A binder for this site on a Bradyrhizobium lysozyme faces a mixed chemical problem. Helices and loops present charged side chains, greasy patches and bare backbone close together, so an antibody must cover the nonpolar surface without leaving polar groups buried and unpaired. All structures and binding outcomes here are computed predictions, not laboratory measurements.

Target sequence: MKTAHKAGAAGAGAIVLACAFIQPWEGLWTTAKVDTIGTGRPVTWCYGETEGPVKVGQKFTPKQCEDMLAAKLPRYNDEISRCIHVPISDKTRAAFISFAYNVGSAGFCRSSSARRLNAGDYRGACDGLMQWTRAQGKVVRGLVNRRTKERQLCLEGLTDVDVNRAAKADRGPVPAAHHYRWTDYVRNWWRIFVSKISL

Starting antibody Fv: VH: QVQLVQSGAEVKKPGASVKVSCKASGYDSDDGAMVWVRQAPGQGLEWMGDLYQLGDYIFYSENFKGRVTMTRDTSTSTVYMELSSLRSEDTAVYYCARDSDSFMMMGHWGQGTLVTVSS VL: DIQMTQSPSSLSASVGDRVTITCQASQDISSFLSWYQQKPGKAPKLLIYYAYRLKDGVPSRFSGSGSGQDYTLTISSLQPEDFATYYCLQESITTMTFGQGTKLEIK

Backbone model:
């Protein structure tokens, strides 16, 4: 079930949308398994969960998995909100949440997308997502596809109505500082993505 | 109103090439992927490859690698698929298809182009 | 490469029947699967994406389920317009693969 906690007034609709948007890319693992392809071979479950005291073979319902994802996304929204200094719509925010879930919030905040966004170049911010299509030094079709759809969602959020809504909603408090290393974000993203797509 | 309009039917001899066009309207032509799929008479659907128009990423099925080339003309919102060294088993209807929004796979399809390869 | 095995290859049924079509992937595809309907002489039409999400405008008698390697399309009460060929499609990190198709015919 959806959670509204930690999202603040700004971005509650973005969390719901991001939850729906992220699910296809992460896939659903109702039984915890070792990701035998990714570096580190983490135990993975639900929609890309890898951190916690979960044992291989432990089972989850689809509802539990959805609730876990919905519970994590406010943290990602809070983290990226610290580096977003202009109003954005729910759709654009959901795209950036999806991106940060994949590459890490620190990755988003250091990206050309974040810089362009804060300079008022909204279309350029969406386009910048296309710079993140590589894994292990190679362009990966699944990343190209995901970035393309994230960019499309980002651009859909640039209508006057969506921007006006975001401006009204984006007056909540600034969230706390980052605690994640960049290398952990990139490594985690690769493991989750590869384990779900490397079929 | 979103549409994909393909070029007309073609008859070719073995060893020739065919170039099928797919013109998009109602889209931003620099967005998303254009996917090519074919269907031989009485048979199922077969993925040929896709072109991601922003960034010019192109991915080909191994079954067609070396014979298929995908290109685009942004000024006319048209994507092209060229299949070379045609064989009789390349007789098929060729479709272009594209995402209809950020959540869907191939939600919009062209009308199909029949290519007949016969001696 | 990922192979998709669709069952049955053909099926005869009557209006009002409950119909089930299955697809099995050669490896886990993490619900990254869609279902298409195709009528003779026409392009395929998307029914369901992400295994269970109904495209807008598709009747609610269509539903999808499954995870991992095994996926199912269900038509709860068959209508005359549902006689067609049905395809599943997987999209992996590297490729797309269609099932062989299931031809649904009127009994």
């Amino acid at each position: 079930m959806k959670t509204a906690h930690k999202a603040g007034a700004a971005g509650a609709g973005a969390i719901v949308l991001a939850c729906a948007f992220i699910q296809p890319w992460e896939g659903l693992w109702t039984t915890a398994k070792v990701d035998t392809i990714g570096t580190g071979r983490p135990v993975t479950w639900c929609y890309g969960e890898t951190e916690g005291p979960v044992k291989v073979g432990q089972k989850f319902t689809p509802k539990q998995c959805e609730d876990m994802l919905a519970a994590k996304l406010p943290r990602y929204n809070d983290e990226i909100s610290r580096c977003i200094h202009v109003p954005i719509s729910d759709k654009t925010r959901a795209a950036f949440i999806s991106f940060a879930y994949n590459v890490g919030s620190a990755g988003f905040c250091r990206s050309s997308s974040a810089r362009r966004l804060n300079a008022g170049d909204y279309r350029g911010a969406c386009d910048g997502l296309m710079q993140w299509t590589r894994a292990q030094g190679k362009v990966v079709r699944g990343l190209v596809n995901r970035r393309t759809k994230e960019r499309q969602l980002c651009l859909e959020g640039l209508t006057d109505v969506d921007v006006n809504r975001a401006a009204k909603a984006d007056r909540g408090p600034v969230p706390a500082a980052h605690h994640y290393r960049w290398t952990d974000y990139v490594r985690n993203w690769w493991r989750i993505f590869v384990s779900k797509i490397s079929l | 109103q979103v549409q994909l309009v393909q070029s007309g039917a073609e008859v070719k001899k073995p060893g020739a090439s065919v170039k099928v066009s797919c013109k998009a309207s109602g889209y931003d032509s620099d967005d998303g992927a254009m996917v090519w799929v074919r269907q031989a008479p009485g048979q199922g659907l077969e993925w040929m490859g896709d072109l991601y128009q922003l960034g010019d990423y192109i991915f080909y099925s191994e079954n067609f690698k070396g014979r298929v080339t995908m290109t685009r003309d942004t000024s006319t919102s048209t994507v092209y698929m060229e299949l070379s060294s045609l064989r009789s088993e390349d007789t098929a209807v060729y479709y272009c298809a594209r995402d209809s929004d950020s959540f869907m796979m191939m939600g919009h399809w062209g009308q199909g182009t029949l290519v007949t390869v016969s001696s | 490469d990922i192979q998709m095995t669709q069952s049955p290859s053909s099926l005869s049924a009557s209006v009002g029947d409950r119909v089930t079509i299955t697809c099995q992937a050669s490896q886990d595809i993490s619900s990254f699967l869609s279902w298409y309907q195709q009528k003779p002489g026409k392009a395929p039409k998307l029914l369901i994406y992400y295994a269970y999400r109904l495209k807008d405008g598709v009747p609610s008698r269509f539903s999808g389920s499954g995870s991992g390697q095994d996926y199912t399309l269900t038509i709860s009460s068959l209508q005359p317009e549902d006689f067609a060929t049905y395809y599943c499609l997987q999209e992996s990190i590297t490729t797309m693969t269609f099932g062989q198709g299931t031809k649904l015919e009127i009994k």

HC and LC mark heavy-chain and light-chain residues, numbered sequentially along each chain; residues without either label are the target's. Each round alters the parent sequence, meaning the best design so far.

## Round 1

Q: What does asparagine do in place of HC Met104?

A: Predicted affinity is essentially unchanged, and the parent sequence stays. Both residues hydrogen-bond to Lys149 through their backbone, which may explain the tolerance. The pose shifts, however: HC Asp101 gains a bond to Lys149, while LC Glu91 loses its salt bridge with Arg141.

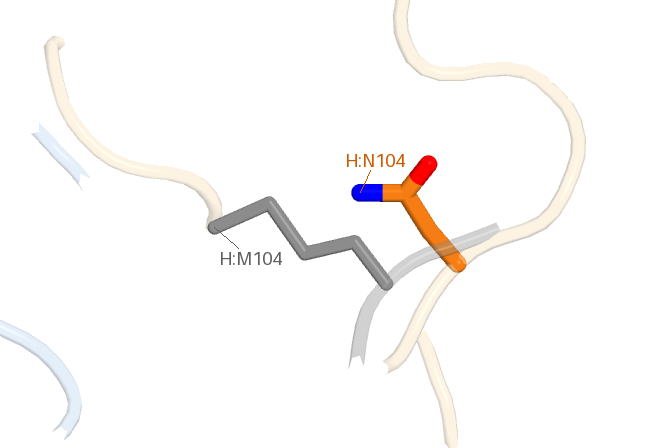
Asparagine (orange) in place of HC Met104 (gray), with no target residue, otherwise shown in blue, near enough to draw. Dashes in these pictures mark polar contacts in a single prediction; the discussion ignores those that don't recur across predictions.

## Round 2

Q: How does lysine fare in place of LC Phe32?

A: It brings a predicted gain and joins the parent sequence. In this CDR-L1 position, phenylalanine packs against Trp25, whereas lysine hydrogen-bonds to that residue's backbone. Nearby LC Ser30 also gains contacts with Leu28 and Trp29. A flexible donor seems to suit this helix end better than a ring.

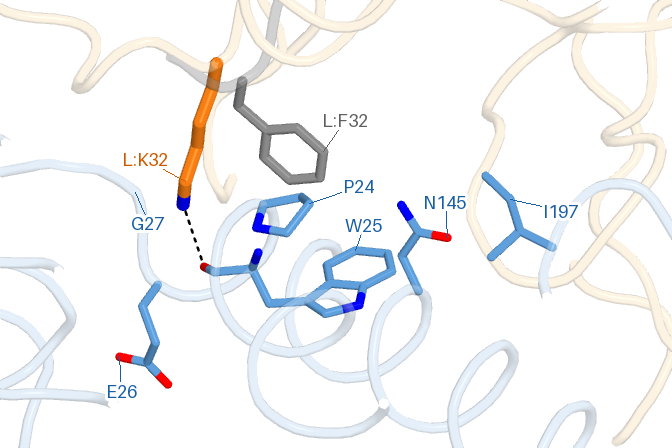
Lysine in place of LC Phe32, near Pro24, Trp25, Glu26 and Gly27.

## Round 3

Q: What happens with arginine in place of LC Ser92?

A: The variant scores far below the parent sequence and is dropped. Serine's backbone hydrogen-bonds to Arg141 from CDR-L3; with arginine, no reliable complex is predicted. Extra bulk and positive charge near Arg141 are plausible causes.

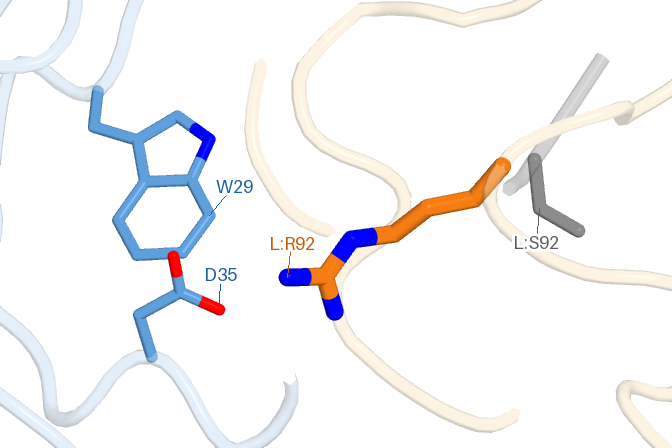
Arginine in place of LC Ser92, with Trp29 and Asp35.

## Round 4

Q: What about glycine in place of LC Ile93?

A: The calculation strongly disfavors it, so isoleucine stays. Isoleucine rests against Val140 and Gly142 and forms a backbone-to-backbone hydrogen bond with Gly142. Glycine makes only a backbone bond to Arg141. Removing the side chain probably uncovers this patch and loosens CDR-L3.

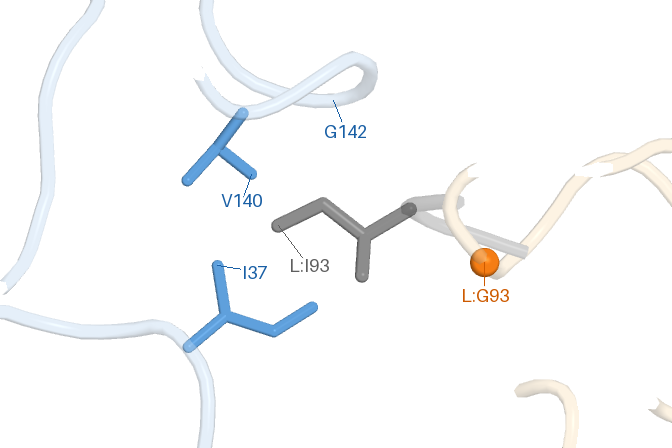
Glycine in place of LC Ile93, with Ile37, Val140 and Gly142.

## Round 5

Q: What is the effect of methionine in place of LC Arg53?

A: Predicted affinity decreases, and arginine is retained. From CDR-L2, arginine hydrogen-bonds to Gln23 and the Ala20 backbone while lying against Pro24. Methionine makes no lasting contact, presumably because it offers length without hydrogen-bond donors.

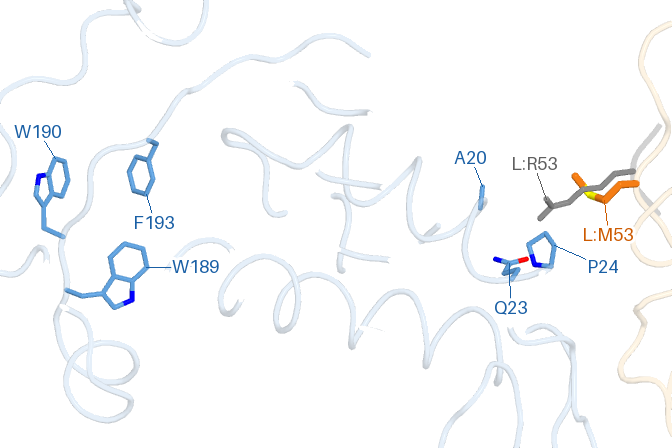
Methionine in place of LC Arg53, with Ala20, Gln23 and Pro24.

## Round 6

Q: How does glutamate compare in place of HC Asp99?

A: It comes out behind in the prediction and is set aside. Either acid forms a salt bridge with Lys149, but with glutamate, HC Met104 loses its backbone bond to that lysine and HC Phe103 leaves Leu17. The additional methylene may push CDR-H3 out of position.

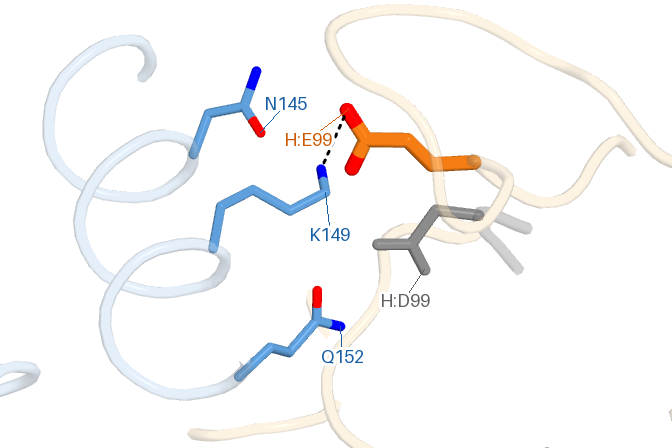
Glutamate in place of HC Asp99, with Asn145, Lys149 and Gln152.

## Round 7

Q: What follows from arginine in place of LC Lys32?

A: The two score about level, and lysine stays. Arginine keeps the hydrogen bond to the Trp25 backbone and also reaches that of Pro24, while packing against Val140 and Trp29 is lost elsewhere. Either long, positive donor appears to serve here.

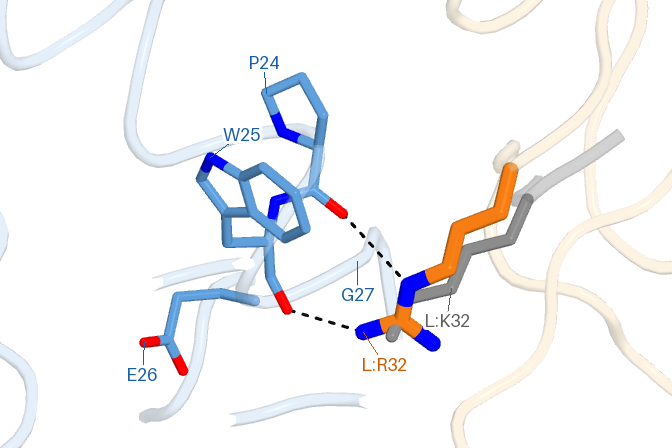
Arginine in place of LC Lys32, near Pro24, Trp25, Glu26 and Gly27.

## Round 8

Q: What does isoleucine do in place of HC Tyr57?

A: The result is a large predicted loss, and tyrosine remains. This CDR-H2 residue lies against Thr133, Val139 and Val144 and hydrogen-bonds to Thr133. With isoleucine, the placement of the antibody becomes uncertain, probably because both the ring's reach and its hydroxyl are missing.

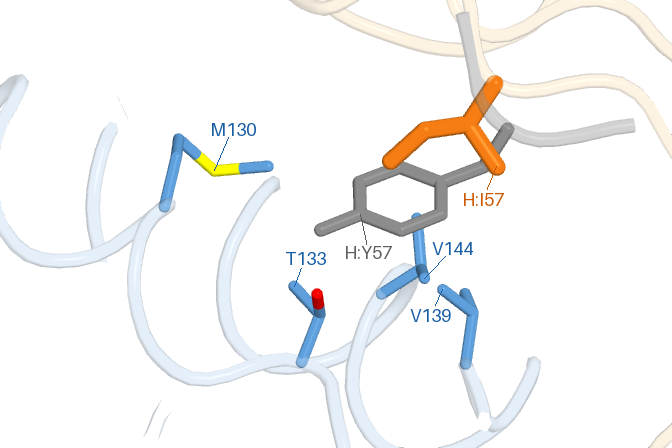
Isoleucine in place of HC Tyr57, with Met130, Thr133, Val139 and Val144.

## Round 9

Q: How does serine fare in place of HC Phe59?

A: Predicted affinity decreases sharply, so the replacement is discarded. Phenylalanine covers Val139, Val140, Arg141 and Val144, a surface of valines and the hydrocarbon stem of arginine. Serine yields no dependable pose and is likely too small and polar for this patch.

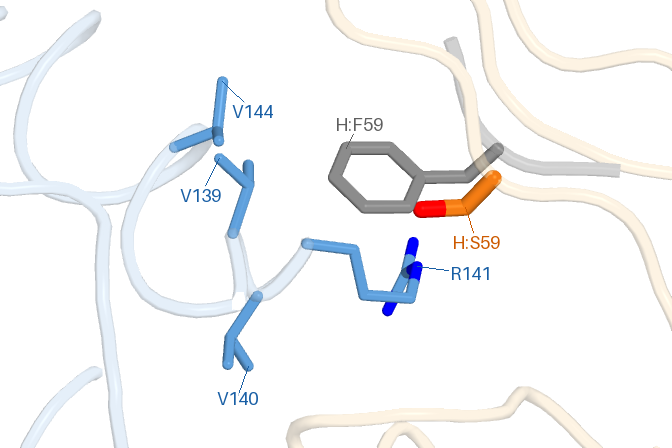
Serine in place of HC Phe59, with Val139, Val140, Arg141 and Val144.

## Round 10

Q: What happens with histidine in place of HC Asp50?

A: It falls far behind in the prediction and is not kept. Aspartate forms a salt bridge with Arg141, whereas the histidine variant cannot be placed with confidence. A bulkier, mostly neutral ring presumably leaves that arginine short of a countercharge.

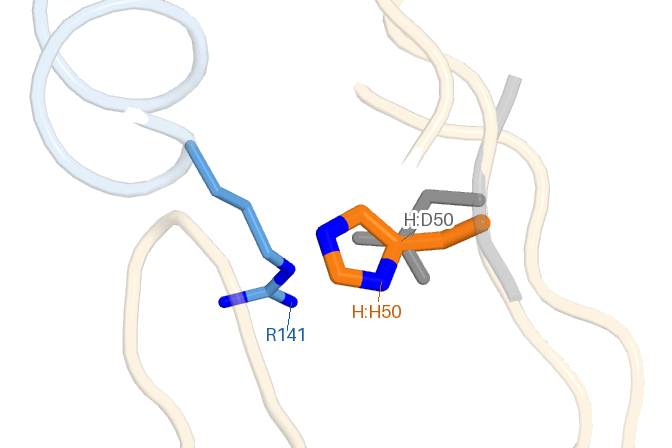
Histidine in place of HC Asp50, overlaid on the parent sequence's pose beside Arg141.

## Round 11

Q: What about glutamate in place of HC Phe103?

A: This is disfavored by the calculation, and phenylalanine stays. The ring nestles against Leu17, Phe21 and Phe193, while glutamate only grazes Phe21. A carboxylate probably gains too little from this oily surface to repay shedding its water.

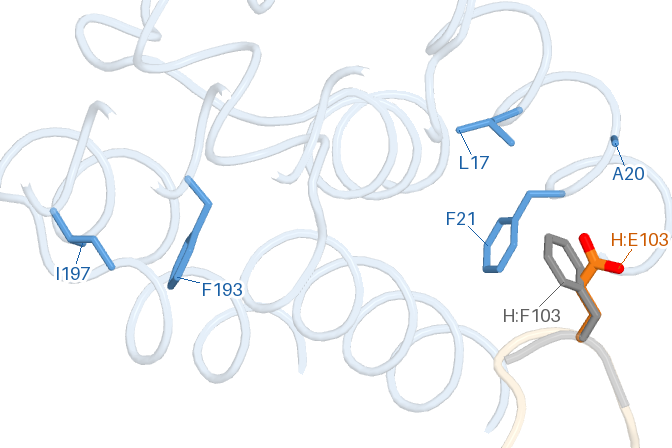
Glutamate in place of HC Phe103, with Leu17, Ala20, Phe21 and Phe193.

## Round 12

Q: What is the effect of phenylalanine in place of HC Leu54?

A: Predicted affinity increases, and the variant becomes the parent sequence. Phenylalanine keeps leucine's contacts with Met130 and Arg151 and extends to Asp127, while HC Tyr57 now also packs against Met130. The broader ring seems to fill this helical surface better, although light-chain contacts with Trp29 disappear.

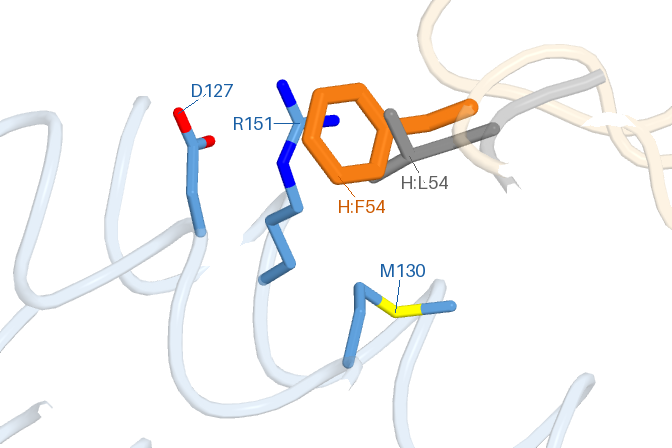
Phenylalanine in place of HC Leu54, with Asp127, Met130 and Arg151.

## Round 13

Q: How does asparagine compare in place of HC Phe59?

A: It scores far below the parent sequence and is dropped. Where phenylalanine spans Val139, Val140, Arg141 and Val144, asparagine gives no trustworthy complex. As with serine, a small polar group appears unable to replace the nonpolar ring.

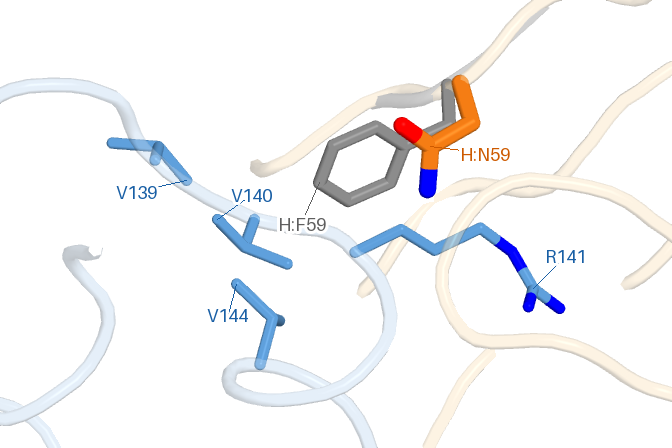
Asparagine in place of HC Phe59, overlaid on the parent sequence's pose with Val139, Val140, Arg141 and Val144.

## Round 14

Q: What follows from valine in place of HC Tyr57?

A: A large predicted loss follows, leaving tyrosine in place. Tyrosine touches Met130, Thr133, Val139 and Val144 and bonds to Thr133; with valine, the model settles on no convincing arrangement. Together with isoleucine, this suggests that a short, branched hydrocarbon is insufficient here.

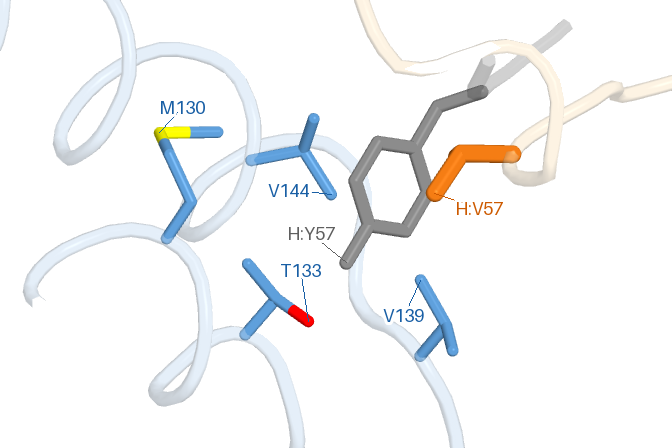
Valine in place of HC Tyr57, with Met130, Thr133, Val139 and Val144.

## Round 15

Q: What happens with leucine in place of HC Phe59, tryptophan in place of LC Tyr50 and leucine in place of LC Ile93?

A: The combination is strongly disfavored by the calculation, and none of it carries forward. HC Leu59 touches Arg141 but loses the valines. LC Trp50 packs against Pro24 and Trp25 but lacks tyrosine's bond to the Gln23 backbone. LC Leu93 bonds through its backbone to Arg141 and Gly142 but gives up packing on Gly142 and Leu199. Each sacrifices something, so the loss cannot be assigned to one.

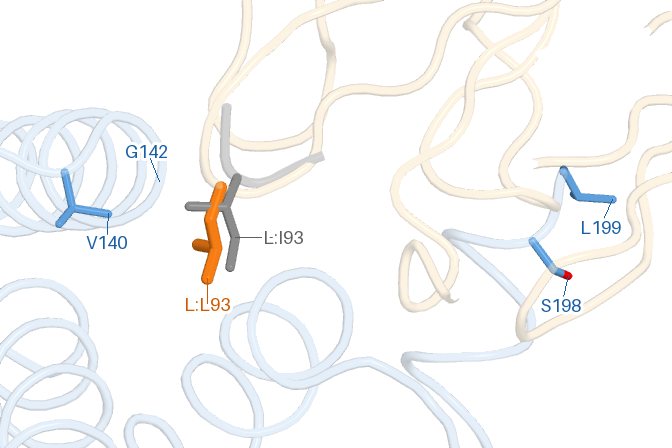
Leucine in place of LC Ile93, with Val140, Gly142, Ser198 and Leu199.

## Round 16

Q: What does tyrosine do in place of HC Phe59?

A: It comes out behind in the prediction, and phenylalanine is retained. Tyrosine keeps contact with Arg141 but loses Val139, Val140 and Val144, and neighboring HC Tyr57 stops packing on Met130 and Thr133. New salt bridges to Arg123 and Arg151 elsewhere evidently do not compensate. The added hydroxyl may prevent the ring from seating.

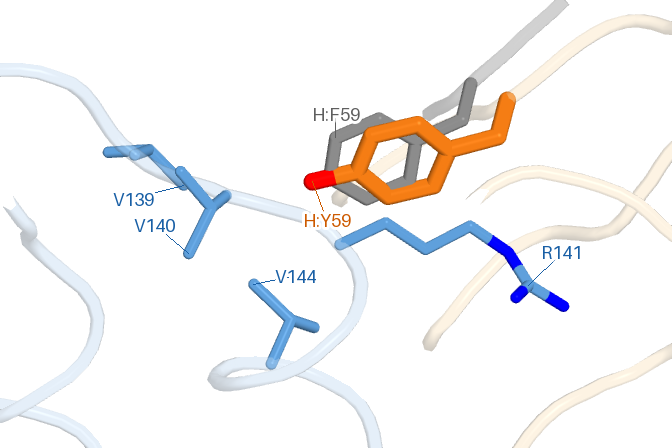
Tyrosine in place of HC Phe59, with Val139, Val140, Arg141 and Val144.

## Round 17

Q: What happens with proline in place of HC Ser102, arginine in place of HC Met105 and tryptophan in place of LC Ile93?

A: The combination scores above the parent sequence and is adopted whole. HC Pro102 adds Gln152 and Glu156 to serine's contact with Leu153. LC Trp93 keeps the packing and backbone bond at Gly142 and trades Leu199 for Val140 and Leu143. HC Met105 only brushes Asn145 and Lys149, and its replacement puts a positive charge near Arg141, which would ordinarily repel. HC Asp30 also gains a salt bridge with Arg151. Broader packing may explain the predicted gain, but no single replacement can be credited.

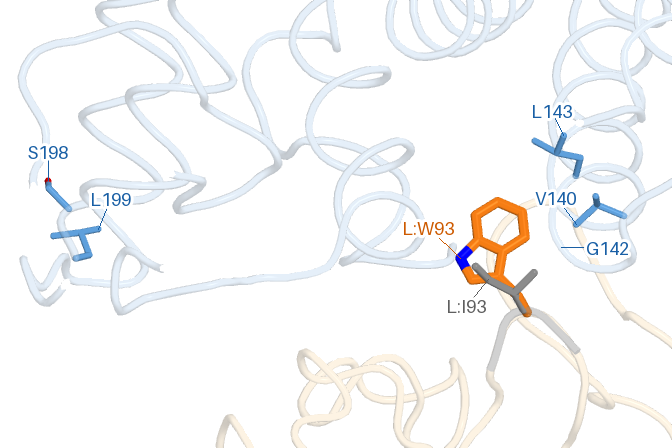
Tryptophan in place of LC Ile93, with Val140, Gly142, Leu143, Ser198 and Leu199.

## What the target wants

The best design comes from round 17 and scores far above the start, with a confidently predicted interface. It carries HC Phe54, HC Pro102, HC Arg105, LC Lys32 and LC Trp93.

Final sequence: VH: QVQLVQSGAEVKKPGASVKVSCKASGYDSDDGAMVWVRQAPGQGLEWMGDLYQFGDYIFYSENFKGRVTMTRDTSTSTVYMELSSLRSEDTAVYYCARDSDPFMRMGHWGQGTLVTVSS VL: DIQMTQSPSSLSASVGDRVTITCQASQDISSKLSWYQQKPGKAPKLLIYYAYRLKDGVPSRFSGSGSGQDYTLTISSLQPEDFATYYCLQESWTTMTFGQGTKLEIK

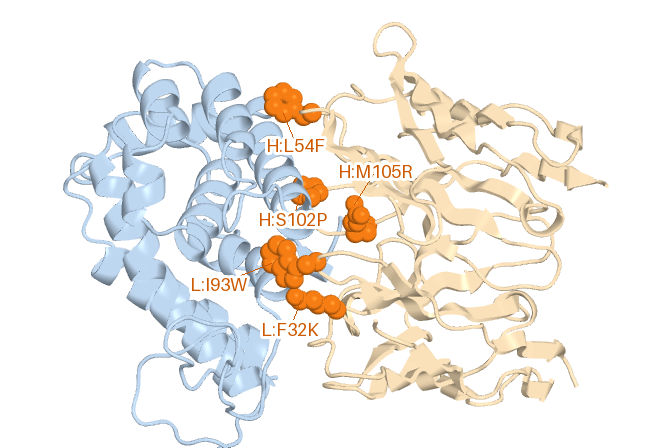
The final complex, with the target pale blue, the binder pale orange and the side chains that differ from the start as orange spheres.

The predictions favor aromatic rings on the nonpolar patches: HC Phe54 at Met130, HC Tyr57 at Thr133, HC Phe59 over Val139 and Val144, and HC Phe103 at Leu17 and Phe21. They favor aspartates at HC 50 and HC 99, facing Arg141 and Lys149. Along the helix from Ala20 to Trp25, they favor long donors: arginine at LC 53 and lysine or arginine at LC 32, although the latter position makes no clear contact in the final model. LC 93 appears to need a substantial nonpolar side chain over Gly142, with tryptophan supported only in combination.

The calculations argue against small, polar or hydroxyl-bearing substitutes for HC Phe59, branched hydrocarbons at HC 57, and an acid at HC 103. They also disfavor neutralizing HC Asp50, lengthening HC Asp99, stripping the donors from LC 53 or the side chain from LC 93, and putting arginine at LC 92.